Reading substitutions in a nanobody against a single-stranded DNA-binding protein

The target is the single-stranded DNA-binding protein of Elizabethkingia, or possibly one domain of it: MEKTNRIYLSGEIIADVDFSCESCAIAWVKLETIDSFVDEAGEEYSTVQDHNLVAVGNIAEIFKNFLLKGMKIQVWGKLAYHSYKEGDKDLRHVSIHVEKVKY

The starting binder is a nanobody: QVQLVESGGGLVQAGGSLRLSCAASGSDFSGYPMGWYRQAPGKQRELVAAILSNGTEGYADSVKGRFTISRDNAKNTVYLQMNSLKPGDTAVYYCNLFDFEDDTLKFYWGQGTQVTVSS

Predicted complex (target, then binder):
Amino acid sequence: MEKTNRIYLSGEIIADVDFSCESCAIAWVKLETIDSFVDEAGEEYSTVQDHNLVAVGNIAEIFKNFLLKGMKIQVWGKLAYHSYKEGDKDLRHVSIHVEKVKY
Amino acid sequence: QVQLVESGGGLVQAGGSLRLSCAASGSDFSGYPMGWYRQAPGKQRELVAAILSNGTEGYADSVKGRFTISRDNAKNTVYLQMNSLKPGDTAVYYCNLFDFEDDTLKFYWGQGTQVTVSS
Repeated sequence: MEKTNRIYLSGEIIADVDFSCESCAIAWVKLETIDSFVDEAGEEYSTVQDHNLVAVGNIAEIFKNFLLKGMKIQVWGKLAYHSYKEGDKDLRHVSIHVEKVKY
Repeated sequence: QVQLVESGGGLVQAGGSLRLSCAASGSDFSGYPMGWYRQAPGKQRELVAAILSNGTEGYADSVKGRFTISRDNAKNTVYLQMNSLKPGDTAVYYCNLFDFEDDTLKFYWGQGTQVTVSS
């Protein structure tokens, strides 16, 4: 078994889907997840995170044509890191390349 | 073959209400995502509301708070309740359904129903 890169998220779309590229369907989606736990004293804590999703092809068409802000979905995919420069700074973005969506 | 039939359109005064229906036939599509689009003359077709298989609803900002999508799975039917109608809501309203299995995406469209809102 070789190295693996697999992600599952269940969350809510929190911004309008951004769809671009006429010759190559690409959709950019912001998905919110909430993780909760209770400590030994019974105190409840939660962590809210926003995830950058990218989808291409048929999955991008589904996001463009049917998925709206506020909808809850499940996604499977892979992490992707993109490095670039902004001025003299080295920056790194992370996104999730969606391979499957359940609605 | 899947057929989608919209009904419930018509002429209504501004501030009024209409309820659109979209019945699916030819197969049981209960649990599939269904949505409502509209197209005004000279404009692109736009998604107005959708309901997913998991029951989640979504609305375009222009109709949020005024329109409500719902589904009756026993009747294989989706509804659009349109309240506080404005002349800008005048359009042909289409229902659609999509099926995405094994990397094959299929869209099914109805014939449309005209909604006209007079001032």

The site combines helical target residues, including N58, I62, N65 and F66, loop residues L67 to K69 and Y103, and strand residues such as M71 and K72. Every structure and outcome here is computed, and none comes from an assay. Numbering runs sequentially along each chain, without an antibody scheme. Each round makes substitutions in the reference, the best binder so far.

What happens with A50L and S53A in CDR2, plus F98L in CDR3? A50 grazes the target's F66, L68 and M71, S53 hydrogen-bonds to the backbone of its Y103, and F98 rests against its I62, F66 and Y103. The variant scores below the reference. No reliable pose emerges, and the loss cannot be assigned to one substitution.

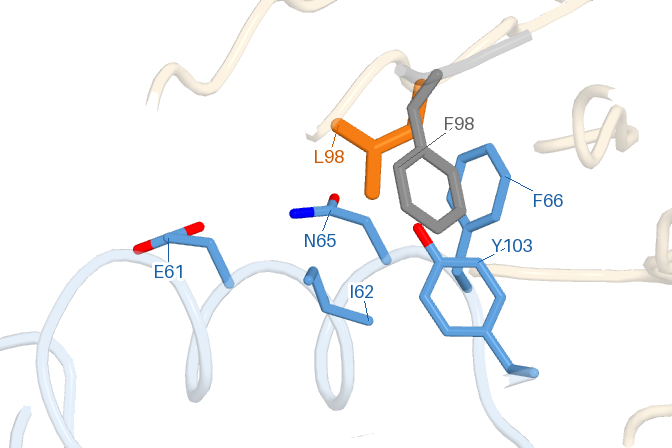
F98L near the target's I62, F66 and Y103, with the old side chain gray, the new one orange and target residues blue. These views use one predicted model apiece and draw its polar contacts as dashes; the text counts only contacts that most of the models share.

How does P33L fare in CDR1, where proline lies against the target's F66 and Y103? It is predicted to impair binding. The complex cannot be placed with confidence; perhaps the larger, more flexible leucine fits poorly with the neighboring loops as they stand.

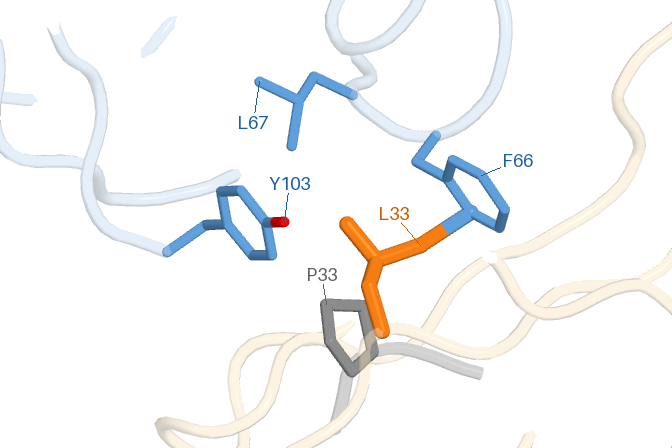
P33L beside the target's F66, L67 and Y103.

What about Y59R in CDR2, with F100Y and L105I in CDR3? Y59 only brushes the target's L68, while F100 and L105 both contact its N58 and I62, and F100 also its I59. Computed binding goes down. With the pose uncertain, the added charge, hydroxyl and altered branching cannot be judged separately.

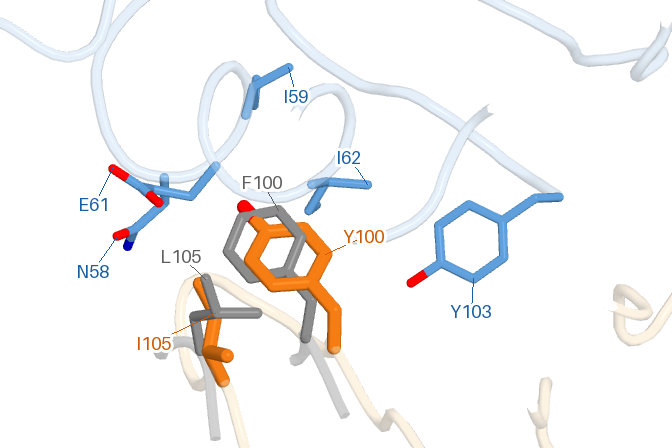
F100Y and L105I near the target's N58, I59 and I62.

L52 in CDR2 nestles among the target's L67, M71 and Y103, so what does L52F do? The result is a predicted loss. There is no dependable pose, but a rigid aromatic ring may be too bulky for a hydrophobic recess that accommodates leucine.

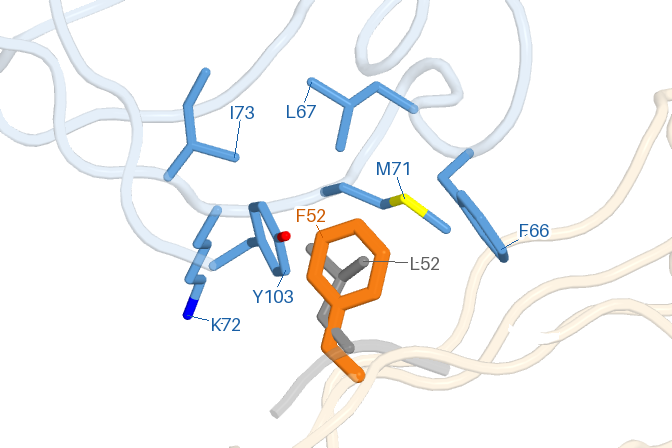
L52F among the target's L67, M71 and Y103.

And I51R, at a CDR2 position that hardly reaches the target's M71? Computed binding goes up, and this variant becomes the reference. Arginine is just as marginal to M71, and the binder's F100 loses contact with the target's I59. The contacts do not explain the gain.

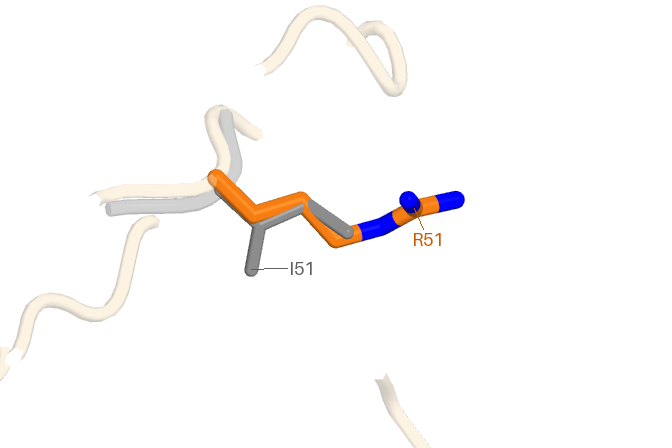
I51R, with no target residue close enough to be drawn.

What does T56S change in CDR2? Threonine here leans on the target's M71 and K72 and hydrogen-bonds to the K72 backbone. The variant scores above the reference and replaces it. Serine keeps the hydrogen bond and the M71 contact but no longer packs against K72. Shedding a methyl group may let the hydroxyl sit more comfortably beside the target's strand.

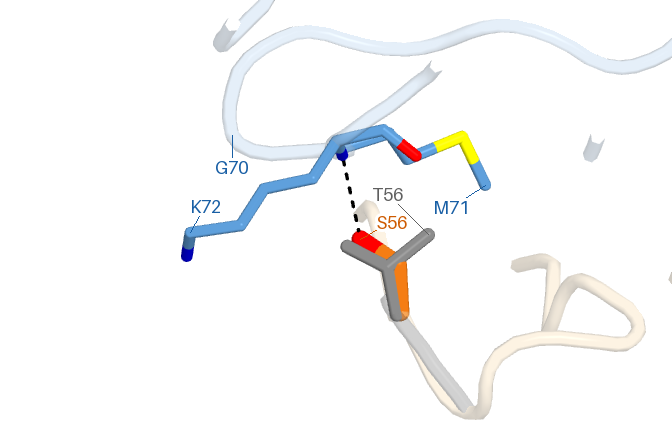
T56S beside the target's G70, M71 and K72.

How do A50L and S53R in CDR2 combine with D103P in CDR3? A50 skims the target's F66, L68 and M71, S53 now scarcely meets its Y103, and the backbone of the binder's D103 hydrogen-bonds to the target's N58. The predicted loss is large. No trustworthy pose remains. Two side chains grow, and proline removes a backbone hydrogen-bond donor, so crowding and loop distortion are both possible.

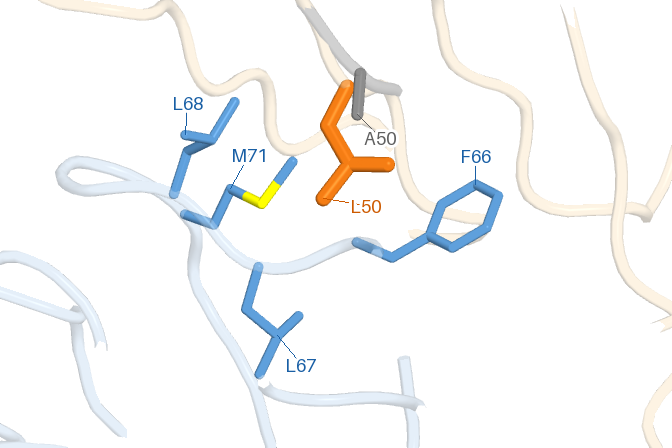
A50L, overlaid on the earlier pose, near the target's F66, L68 and M71.

What follows from A50I, S56Y and G58W, all in CDR2? A50 lightly touches the target's F66, L68 and M71, and G58 its L68, K69 and M71, while S56 contacts its M71 and bonds to its K72 backbone. This variant scores far below the reference. Its pose is unresolved. Three small residues grow at once, plausibly holding the loop off the target, though none can be singled out.

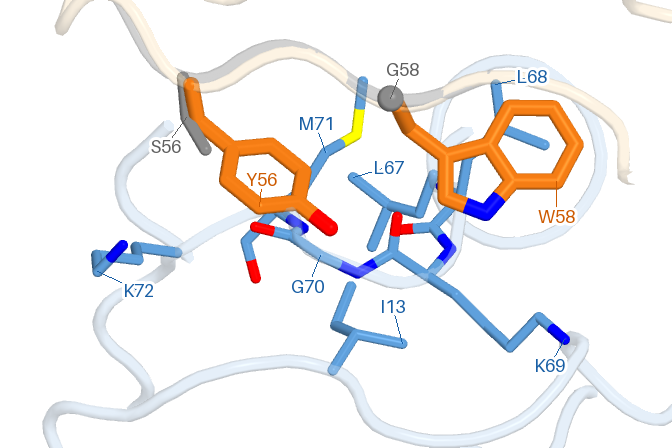
S56Y and G58W, overlaid on the earlier pose, near the target's L68, K69, M71 and K72.

What about P33L in CDR1, S53P in CDR2 and L105Q in CDR3? P33 sits against the target's F66 and Y103, S53 grazes its Y103, and L105 rests on its N58 and I62. Together they are predicted to improve binding, and all three enter the reference.

L33 keeps both aromatic partners, P53 packs against the target's Y103, and Q105 hydrogen-bonds to its N58, amide to amide. The binder's A50, F100 and F107 gain contacts with the target's F66, Y103 and I62, respectively. The binder's F98 leaves Y103, F100 leaves N58, and D61 is no longer near the target's like-charged D16. No substitution earns the credit alone. Since P33L by itself was a predicted loss, its effect probably depends on its surroundings.

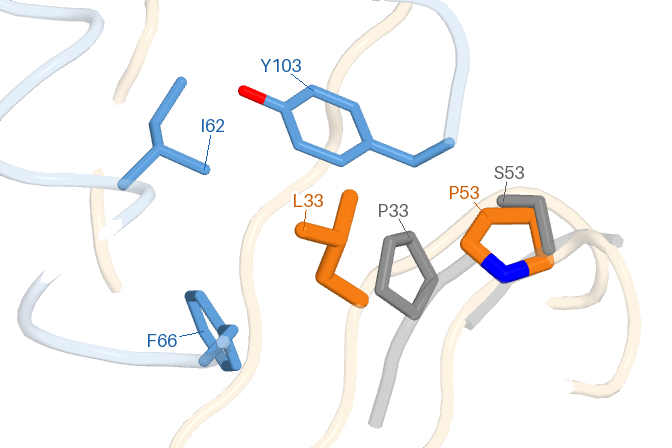
P33L and S53P near the target's I62, F66 and Y103.

What does F98L do on its own, now that this CDR3 phenylalanine contacts the target's I62 and F66? Computed binding is about unchanged, and the reference stays. Leucine keeps both contacts, suggesting that hydrophobic packing here does not require a ring.

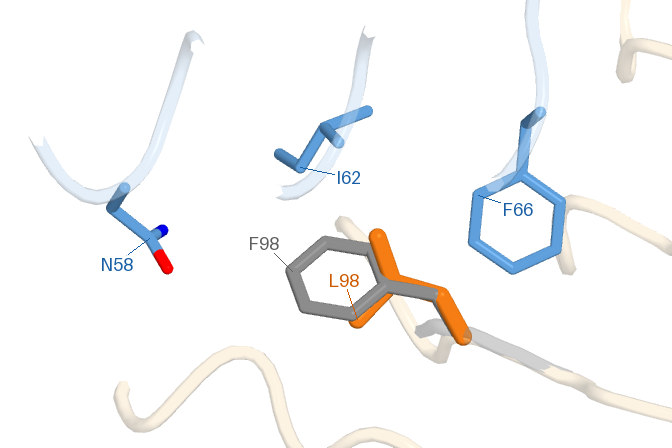
F98L beside the target's N58, I62 and F66.

And if F98L comes with L33P in CDR1 and N54S in CDR2? F98 lies against the target's I62 and F66, and L33 against its F66 and Y103. N54 hydrogen-bonds to the target's K72 backbone, packs on its Y103 and shares a backbone-to-backbone bond with that tyrosine. Computed binding goes down sharply.

L98 keeps its partners, but P33 holds only F66. S54 bonds to the Y103 backbone, while losing the K72 bond and the Y103 packing. The binder's S56 loses the target's M71, Q105 loses its bond to N58, and D61 again approaches the target's D16. Because F98L alone is neutral, suspicion falls on the other two substitutions or on the combination.

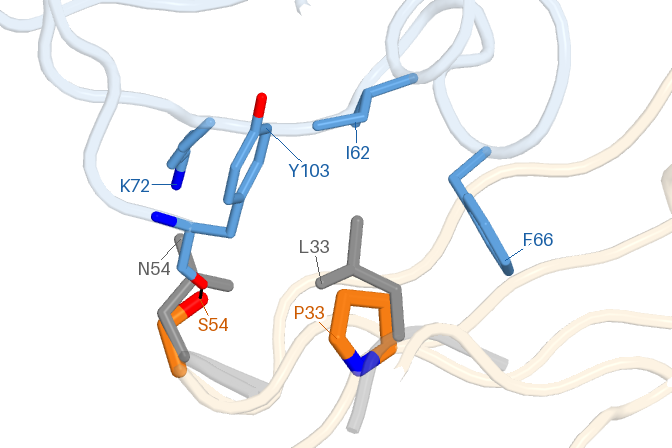
N54S and L33P near the target's F66, K72 and Y103.

Does it matter if E57K reverses a charge in CDR2, where glutamate just brushes the target's G70 and M71? The variant scores about level with the reference and is not kept. Lysine only grazes M71, and the binder's D61 comes near the target's D16. Position 57 is probably too peripheral for its charge to count for much.

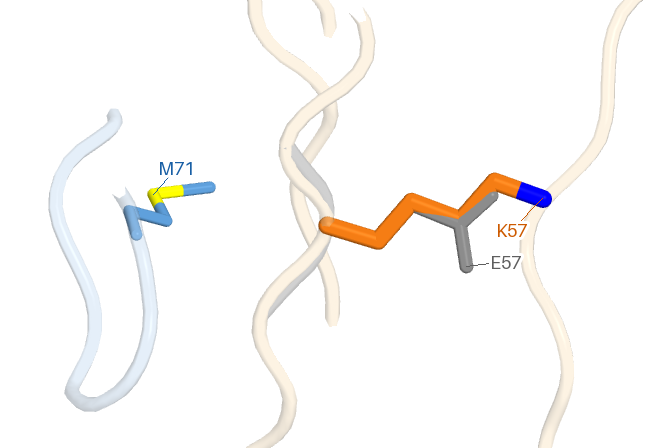
E57K near the target's M71.

What of G58L, at the CDR2 glycine that skims the target's L68, K69 and M71? It is predicted to impair binding greatly. The pose shifts, and L58 lands on the target's F66. The binder's N54 gains a hydrogen bond to the target's Y103, and F100 reaches its V101 and K102. However, L33 leaves Y103, and the framework's Y37 loses its packing and backbone hydrogen bond with the target's N65. Leucine apparently finds room only by displacing the binder, at a cost the new contacts do not repay.

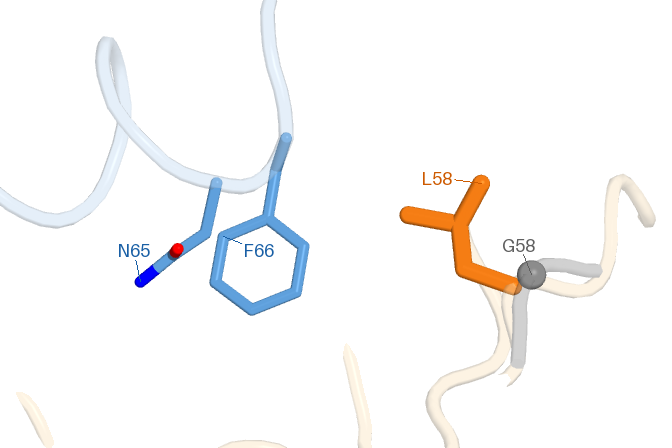
G58L near the target's N65 and F66, with the old binder overlaid on the new pose.

How does F98W fare in CDR3, where phenylalanine meets the target's I62 and F66? There is no clear predicted change, so the reference stands. Tryptophan keeps both partners, and the binder's L33 gains I62. Meanwhile Y37 loses a hydrogen bond to the target's N65, N96 its contact with F66, and Q105 its bond to N58. The larger ring seems to trade some contacts for others.

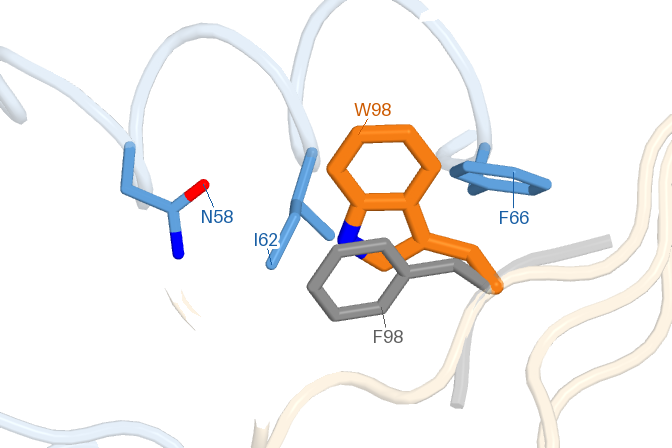
F98W beside the target's N58, I62 and F66.

What happens with S56L in CDR2, where serine touches the target's M71 and bonds to its K72 backbone? The variant scores well below the reference, by a large margin. No credible pose is found. Leucine is larger and lacks a hydroxyl, so the result fits a preference for a small hydrogen-bonding side chain, as T56S suggests.

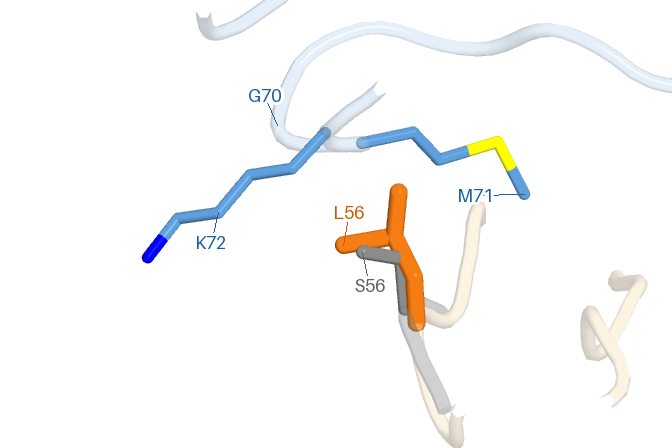
S56L, overlaid on the earlier pose, beside the target's G70, M71 and K72.

G35 in CDR1 barely reaches the target's F66, so what comes of G35A? Computed binding holds about steady, and glycine stays. Alanine now packs against F66, so there seems to be room for a methyl group, though little reward for it.

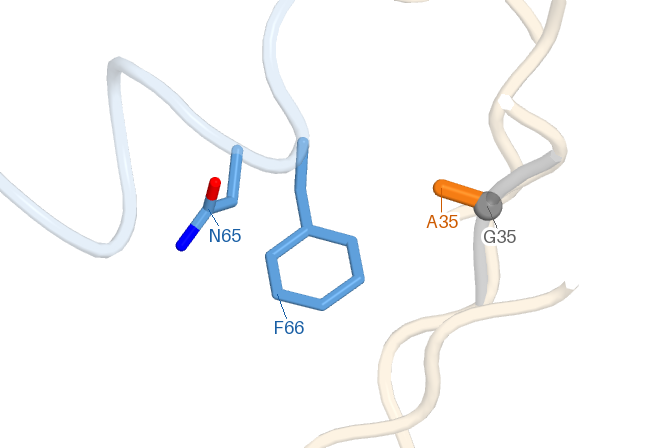
G35A beside the target's N65 and F66.

And G35R, at that same glycine on the edge of the target's F66? Here the prediction is a large loss. The pose becomes uncertain. A space that accepts alanine probably cannot hold a long, charged side chain next to a hydrophobic ring.

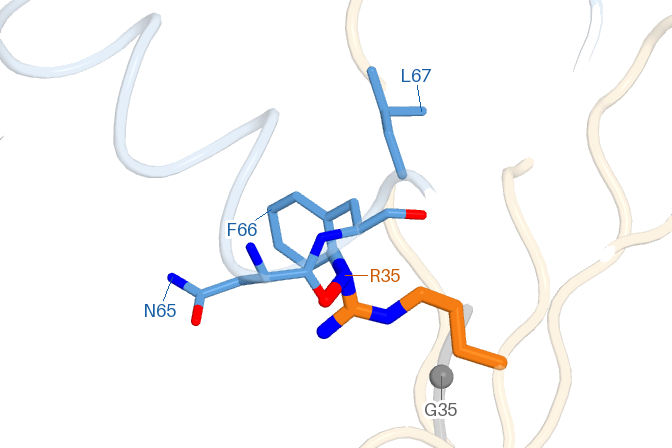
G35R near the target's N65, F66 and L67.

The best design overall carries P33L, I51R, S53P, T56S and L105Q. It scores far above the start in predicted binding, and its interface is modelled with confidence: QVQLVESGGGLVQAGGSLRLSCAASGSDFSGYLMGWYRQAPGKQRELVAARLPNGSEGYADSVKGRFTISRDNAKNTVYLQMNSLKPGDTAVYYCNLFDFEDDTQKFYWGQGTQVTVSS

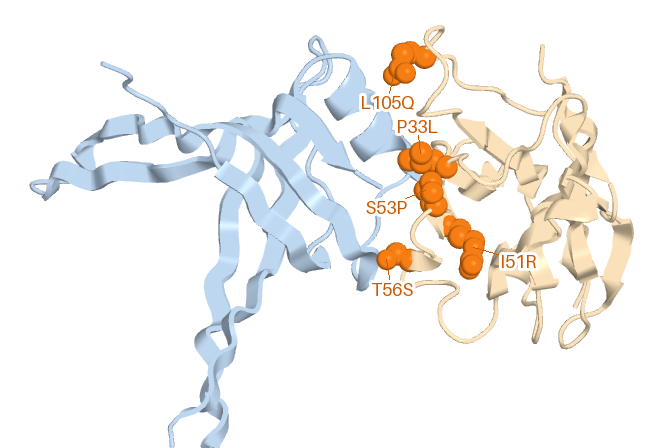
The whole final complex, with the target pale blue, the binder pale orange and the side chains that differ from the start as orange spheres.

For this target, the predictions favor hydrophobic cover over F66, I62 and Y103. The binder's L33, L47, A50, N96, F98 and F107 surround F66, with F98 and F107 also on I62, while L33, L52, P53 and F100 meet Y103. Leucine, phenylalanine and tryptophan score alike at binder position 98, but position 52 favors leucine over phenylalanine. L33, P53 and Q105 are supported only as a set, and R51 is favored for reasons the contacts do not show.

Around that core, the favored design supplies polar partners. The binder's N54 bonds to the target's K72 and Y103 backbones, a small S56 to the K72 backbone, Y37 to N65 and Q105 to N58, while the binder's D61 forms a salt bridge with the target's K69.

The predictions argue against crowding. They favor glycine or alanine at binder position 35, serine at 56 and glycine at 58. Alanine is also the safer choice at 50, although larger residues there appear only in combinations. A light contact with this target can mean that a residue has very little room to grow.